Side-chain replacements in a minibinder against GreA

A loop proline, with a binder phenylalanine and methionine lying against it, is the landmark of this site on GreA, a bacterial transcription elongation factor. The structures and effects on binding described here all come from a prediction model, with nothing measured at the bench.

Target sequence: MMTEQETMVSQEKFDEMVKELENLKTVRRTEIAKNLEYARSLGDLSENAEYQEARDLQAATEERIRKLEELVKRAKIVTDGKKKDVVGFGSSVVIKKDGGSDMHEYMIVGSEEADMRAHKLSHVSPLGAALMGKRKGDSFTFETPNGKQTYHVEKVA

Starting minibinder: RRRRRRGRRRRVTIVIPAEDATDPRAIFRRIARAHPDVDPDDLALAFMFMVPLEGGLMALTFDVPA

Computed backbone of the complex, before any changes:
Amino acid sequence: MMTEQETMVSQEKFDEMVKELENLKTVRRTEIAKNLEYARSLGDLSENAEYQEARDLQAATEERIRKLEELVKRAKIVTDGKKKDVVGFGSSVVIKKDGGSDMHEYMIVGSEEADMRAHKLSHVSPLGAALMGKRKGDSFTFETPNGKQTYHVEKVA
Amino acid sequence: RRRRRRGRRRRVTIVIPAEDATDPRAIFRRIARAHPDVDPDDLALAFMFMVPLEGGLMALTFDVPA
């Protein structure tokens, strides 16, 4: 039974995470340990920028390893069907604000692939969740800082 | 003429408990108080694109003028 949220990812993203995790645990961890030893051997500790940089990198690397281990452990690889008329994982959707003329296209992805600049929208974000299960012609409403705004689904592929 | 511009801006990320996301007005007001120069349209987009983190948290990312 599920007691924690699953992390939905594509097969490609899962493979990337596993590869990154392996590299971090084998190559990067060892390199950082060597860098710390070297920086420490220099003997100047009053304001040792090299040592502090190595410590910062170590902390970031260990945190990334921890995050990747958790993501891989909880990953659910999702391969949605090819239902192009209903918004689902992997769908591309075009929406338009009610009263506006601009069209916005987003691809529904897992949270680990979400990227606003690339128009990749997490299926569990407020907008992504509102779009799941919608069809062309459907609408939905959001609360925004300027009030409630209605959006229309113009296309699903 | 409502175009967003992204020159000289810095990115701010805040982390909130997921239960706080059930009151969007409180979140908008809190962020506007802390970052009074944020564009309301950018804040709306940040909220709509909010992503879950571990431990029942959500990450909200928006740009502010530098």

Residues with three-digit numbers belong to the target, and the rest are the binder's unless marked otherwise. The proline is target P126, met by binder F47 and M50. Between those two, in the binder's second helix, M48 hydrogen bonds through its backbone to S125 and L127, while F49 rests on Y106, M116 and L121. P24, R25 and F28 from the first helix, with L43 and A44 from the second, cover the target stretch from E143 to P145. Each step is made on the best design so far, called the reference, and compared with it.

Step 1 is F28K. Predicted outcome: essentially no change in affinity. The phenylalanine lies across target E143, T144 and P145, whereas the lysine reaches only P145. Binder P24 and F47 pick up contacts along the same stretch, which may make up the difference. The starting design remains the reference.

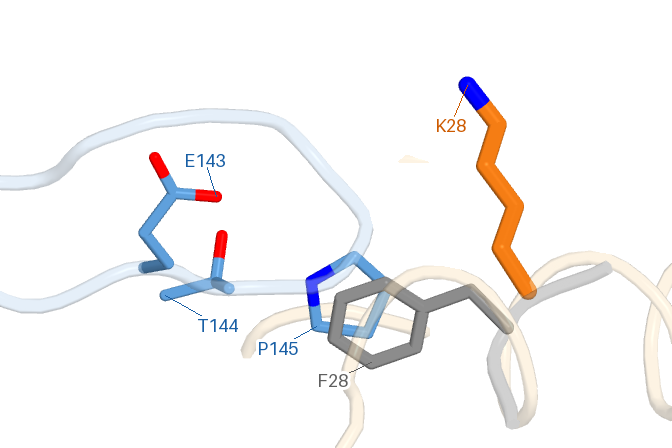
F28K beside target E143, T144 and P145, with the old side chain in gray, the new one in orange and target residues in blue. In every panel, a dashed line is a polar contact in that particular model; only those that persist from model to model count as bonds in the text.

With F28Q+L43W+M50L in step 2, the binder is expected to bind far less tightly. F28 and L43 both cover target P145 in the reference, and M50 lies on P126, so the packing around both prolines is altered at once. The variant cannot be placed reliably on the target, and this step cannot separate the replacements.

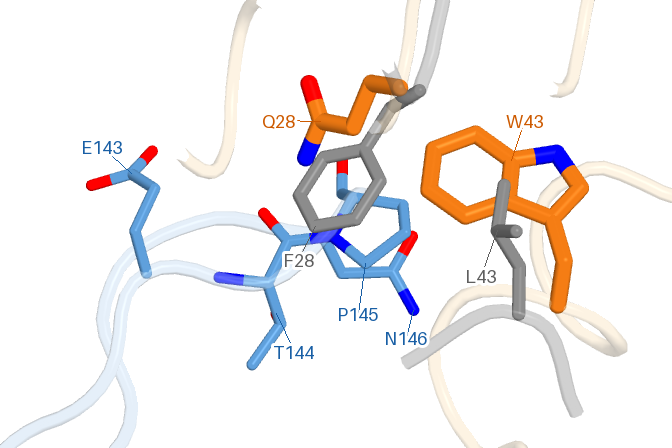
F28Q and L43W overlaid on the reference pose, near target E143, T144, P145 and N146.

Relative to the reference, F47T in step 3 greatly weakens the predicted association, leaving no trustworthy model of the complex. F47 sits against target P126, and aromatic faces pair well with proline rings. A short, branched threonine probably cannot supply that surface.

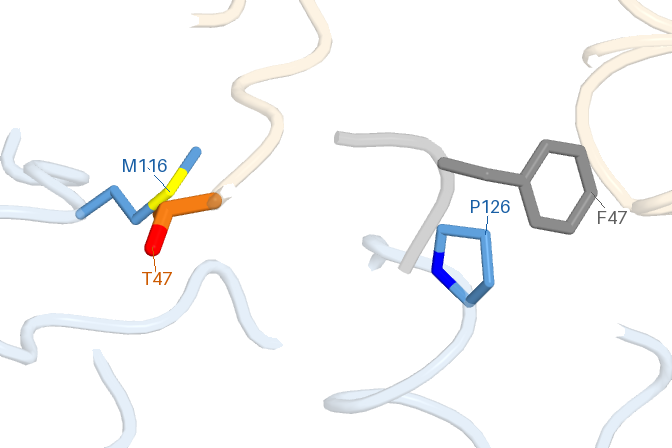
F47T overlaid on the reference pose, with target M116 and P126.

Step 4 is V15T. Predicted outcome: a gain of affinity. Position 15 lies in the binder's first strand and has no steady contact with the target as either residue. A few interactions even drop out, including the hydrogen bond from M48 to target S125, so the contacts do not explain the gain. V15T is carried forward in the new reference.

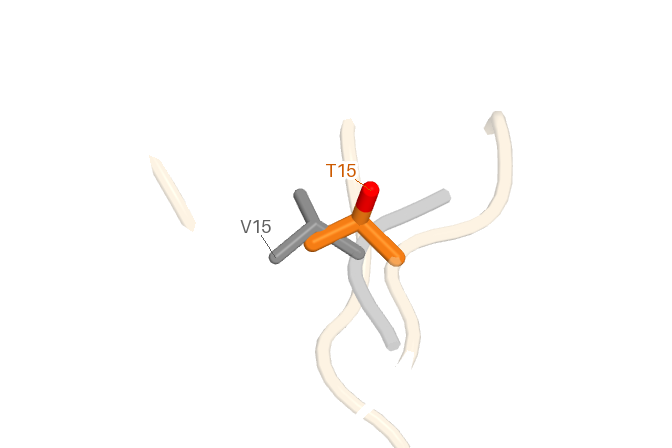
V15T in the binder, with no target residue close enough to draw.

With M48A in step 5, the binder is expected to bind about as tightly. In the reference, the methionine touches target F142 and Y151 while its backbone bonds to that of L127. Alanine gives up Y151 but keeps the backbone bond, regains the one to S125, and fits against L127 and F142. The long side chain therefore seems dispensable. The reference stays as it is.

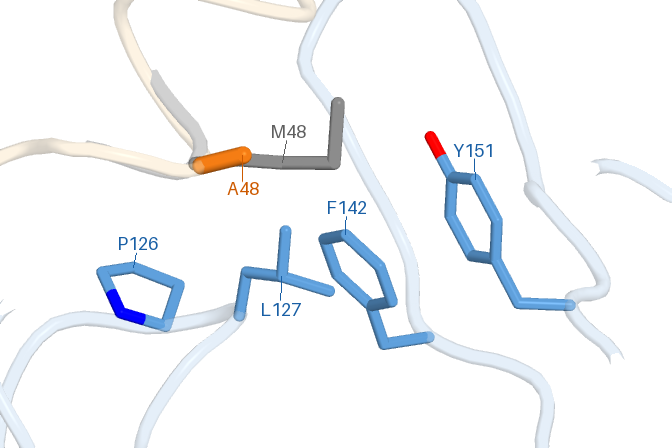
M48A among target P126, L127, F142 and Y151.

Compared with the reference, M48A+F49Y+D63E in step 6 weakens the modelled association. A48 behaves as before, Y49 meets the same target Y106, M116 and L121 as the phenylalanine, and position 63 in the third strand has no steady target contact. Since M48A alone is neutral, one plausible cost is the tyrosine hydroxyl entering a largely nonpolar patch, though D63E cannot be excluded.

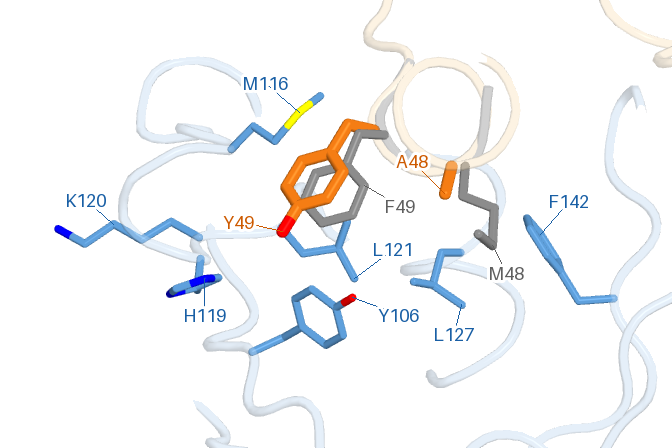
F49Y and M48A with target residues including Y106, M116, L121, L127 and F142.

Step 7 is A32L+A44R+D63E. Predicted outcome: a large loss of affinity. Of the original residues, only A44 steadily touches the target, at T144. A long, charged arginine may not fit where a methyl group sat, but with no dependable structure for the variant and other replacements alongside, that is a guess.

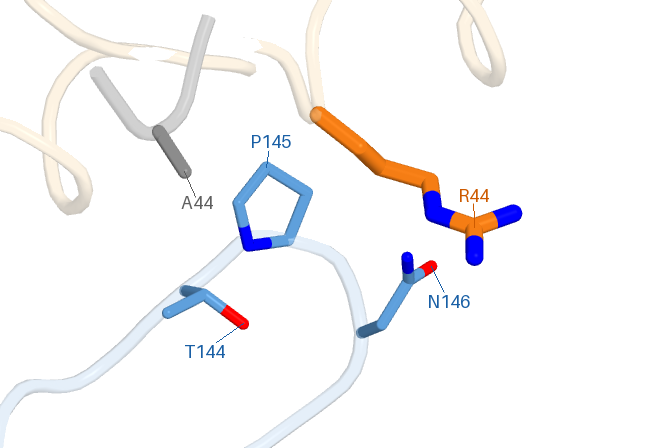
A44R overlaid on the reference pose, beside target T144, P145 and N146.

With M50L in step 8, the binder is expected to bind much more loosely, and its position on the target becomes uncertain. M50 sits in the loop after the second helix and leans on target P126. Leucine is also hydrophobic, so shape is the likely issue: its branched side chain may not follow the proline ring as flexible methionine can. This replacement could also be enough to account for step 2.

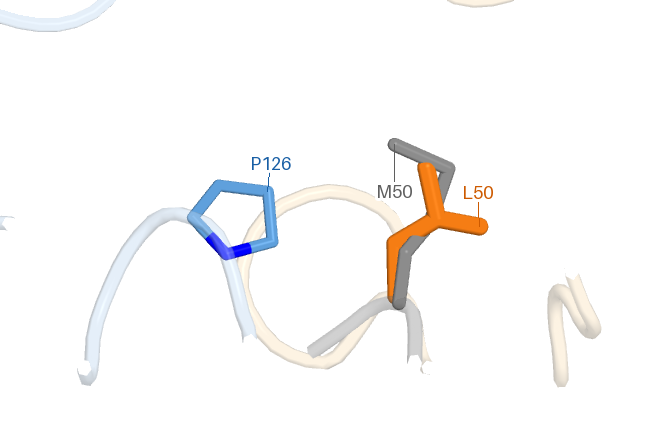
M50L next to target P126.

Against the reference, R29E+L45Q+M48G in step 9 sharply weakens the predicted association, and no reliable binding mode emerges. R29 has no steady target contact, and L45 only grazes target Y106 and M116. Glycine at 48 may loosen the helical turn that bonds to L127, which alanine would preserve. The charge reversal at 29 or the added polarity at 45 could also contribute.

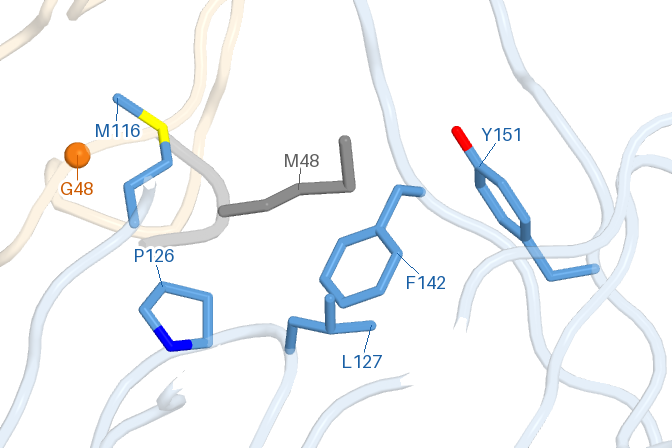
M48G overlaid on the reference pose, with target M116, P126, L127, F142 and Y151.

Step 10 is D41R+L43K+P52I. Predicted outcome: a steep drop in affinity. In the reference, D41 brushes target N146, L43 rests on P145, and P52 in the second strand rests on V124. The replacements make the second helix more positive and remove a proline's backbone restraint. Either might matter, but the modelled complex is too uncertain to tell.

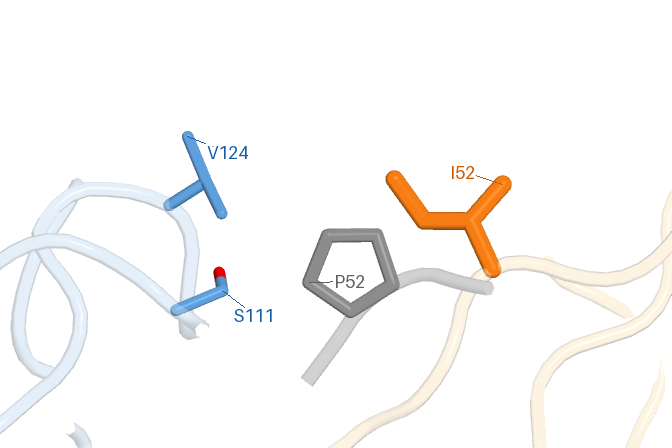
P52I overlaid on the reference pose, near target S111 and V124.

With A44W+M48L+M50I in step 11, the binder is expected to hold on far less tightly, with no convincing placement. The original residues meet target T144, F142 and P126, respectively. Tryptophan adds considerable bulk, and both methionines give way to branched side chains. Trouble from isoleucine at 50 would agree with step 8, although it is not isolated here.

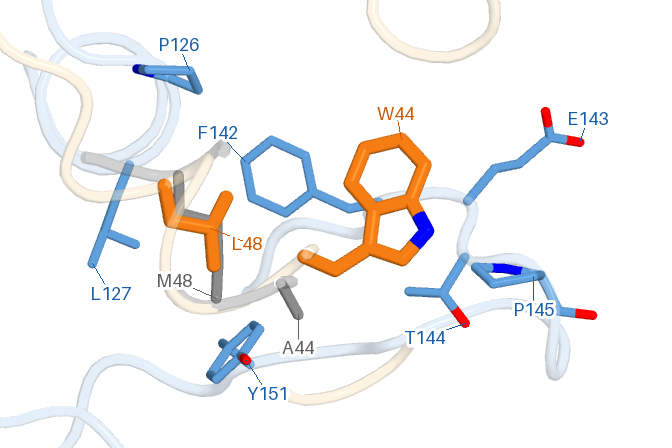
M48L and A44W with target residues including L127, F142, T144, P145 and Y151.

Relative to the reference, E54M in step 12 greatly weakens the computed association. E54, in the second strand, forms a salt bridge with target K67 in the reference, having paired with target R66 at the start. The variant's contacts cannot be read with confidence, but methionine has no charge to offer these basic residues, which is a reasonable explanation.

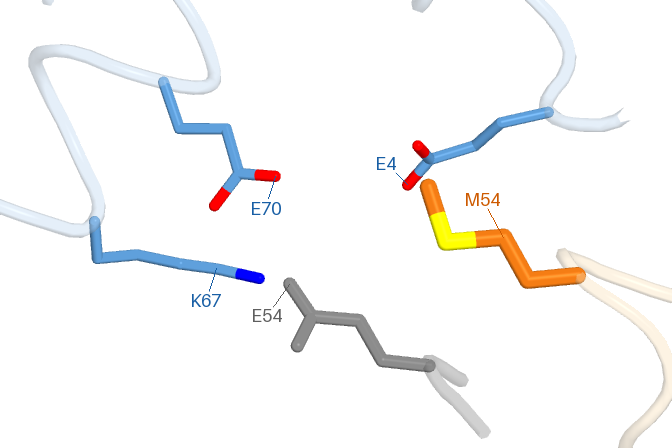
E54M overlaid on the reference pose, with target E4, K67 and E70.

Step 13 is T15V+P40E+V51L. Predicted outcome: a large loss of affinity, with the binding geometry unresolved. T15V undoes the gain of step 4, P40E puts a charge where proline lies against target P145, and V51L enlarges a residue that only skims A114 and S122. The reversion and the lost proline are plausible causes, but their shares are unknown.

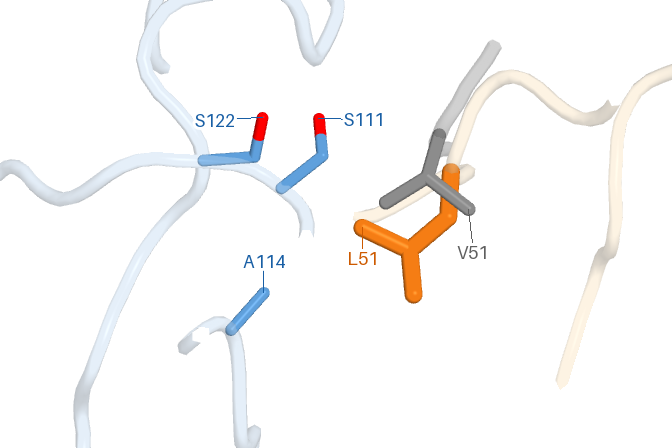
V51L near target S111, A114 and S122.

With R11L+R25M+A44Q in step 14, the binder is expected to bind far more weakly and cannot be positioned with confidence. R11L removes a positive charge near target R117, which should in principle relieve repulsion. However, R25M removes the salt bridge to E143, and A44Q may crowd T144. Any benefit at position 11 is hidden in the combination.

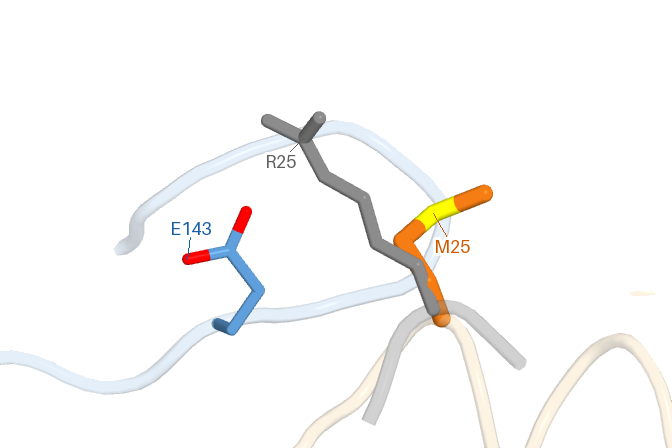
R25M overlaid on the reference pose, beside target E143.

Compared with the reference, F47N in step 15 severely weakens the predicted association, again without a credible complex. Like threonine, asparagine is small and polar. Both single replacements point to a need for a broad nonpolar face against target P126.

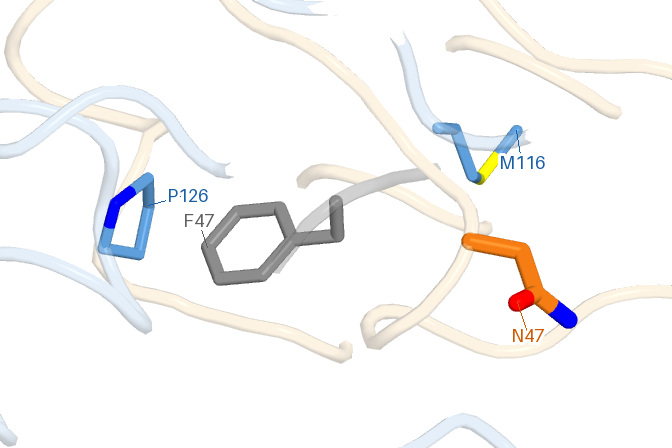
F47N overlaid on the reference pose, with target M116 and P126.

Step 16 is A44T+M48A+V51L. Predicted outcome: a large gain of affinity. T44 keeps the contact with target T144 and also reaches F142, which binder F47 now touches too. A48 lies against L127 and F142, with backbone hydrogen bonds to S125 and L127. L51 settles onto S111 and A114, whereas valine hardly reached the target.

A modest increase in size at 44 may complement the decrease one helical turn away at 48, closing the helix around F142. Still, M48A is neutral alone and V51L also appears in the unfavorable step 13, so the credit belongs to the set. All three replacements join V15T in the new reference.

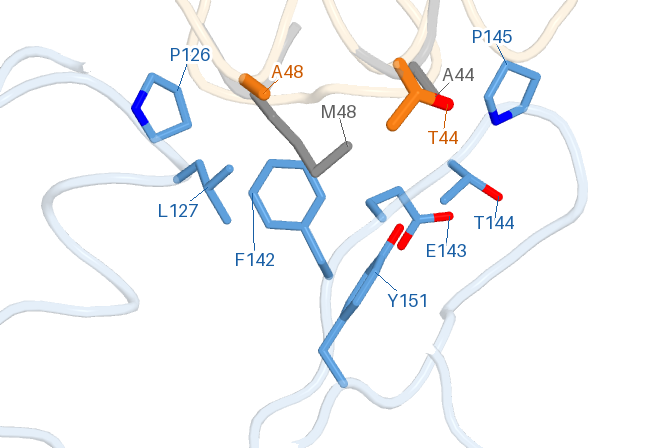
M48A and A44T with target residues including P126, L127, F142 and T144.

With E19N in step 17, the binder is expected to bind much less tightly, and the model gives it no dependable position. E19 sits in a binder loop with no steady target contact, so the interface offers no explanation for this loss.

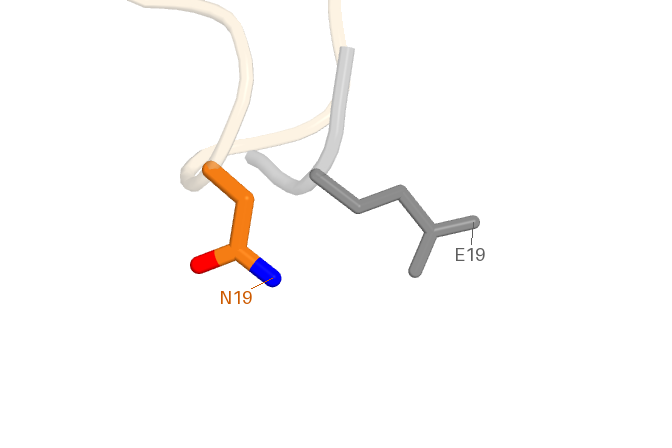
E19N overlaid on the reference pose, with no target residue close enough to draw.

Relative to the reference, R11E+F28D+T44V in step 18 greatly weakens the modelled association, leaving the new contacts unknown. R11 is only marginally in touch with target R117. F28D removes a ring and puts a negative charge near E143, which may be harder to accept than the lysine of step 1. T44V keeps the shape facing F142 and T144 but loses the hydroxyl. These effects cannot be told apart.

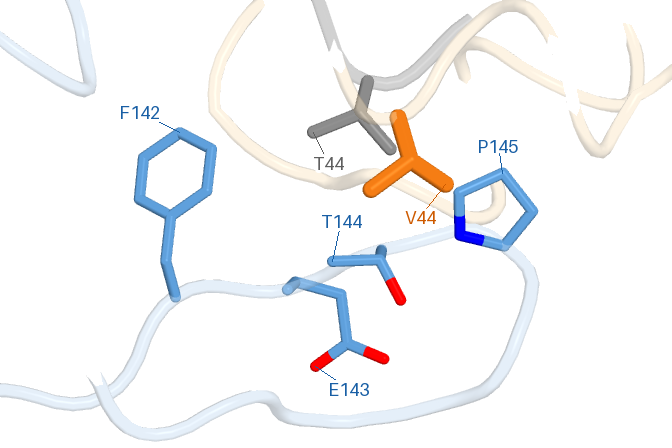
T44V overlaid on the reference pose, with target F142, E143, T144 and P145.

The best design overall comes from step 16. It carries V15T+A44T+M48A+V51L, has a confidently modelled interface, and is predicted to bind far more tightly than the start.

Final sequence: RRRRRRGRRRRVTITIPAEDATDPRAIFRRIARAHPDVDPDDLTLAFAFMLPLEGGLMALTFDVPA

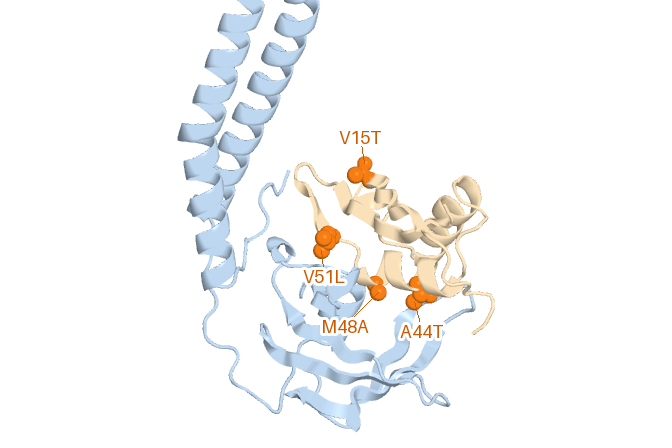
The whole final complex, with the target in pale blue, the binder in pale orange and the side chains that differ from the start as orange spheres.

For this target, the predictions favor a mostly nonpolar interface built on the binder's second helix and the residues just after it. The clearest preferences are phenylalanine at 47 and methionine at 50 around target P126, since small polar residues at 47 or leucine at 50 each cause a large predicted loss alone. Position 48 supplies backbone hydrogen bonds to S125 and L127 and needs no more than alanine, which does best together with threonine at 44 against F142 and T144, and leucine at 51 against S111 and A114. Phenylalanine is the better supported choice at 49, facing Y106, M116 and L121.

Around that center, binder P24, R25, F28, P40 and L43 cover target E143 to P145, with lysine tolerated at 28 in the starting design. The predictions also favor threonine at 15 and glutamate at 19 and 54, although none has a steady target contact in the final model. Bulky residues at 44, glycine at 48, and acidic residues at 28 or 40 appear only in combinations with much weaker predicted binding, so they are sensible to avoid, though their individual costs are unknown.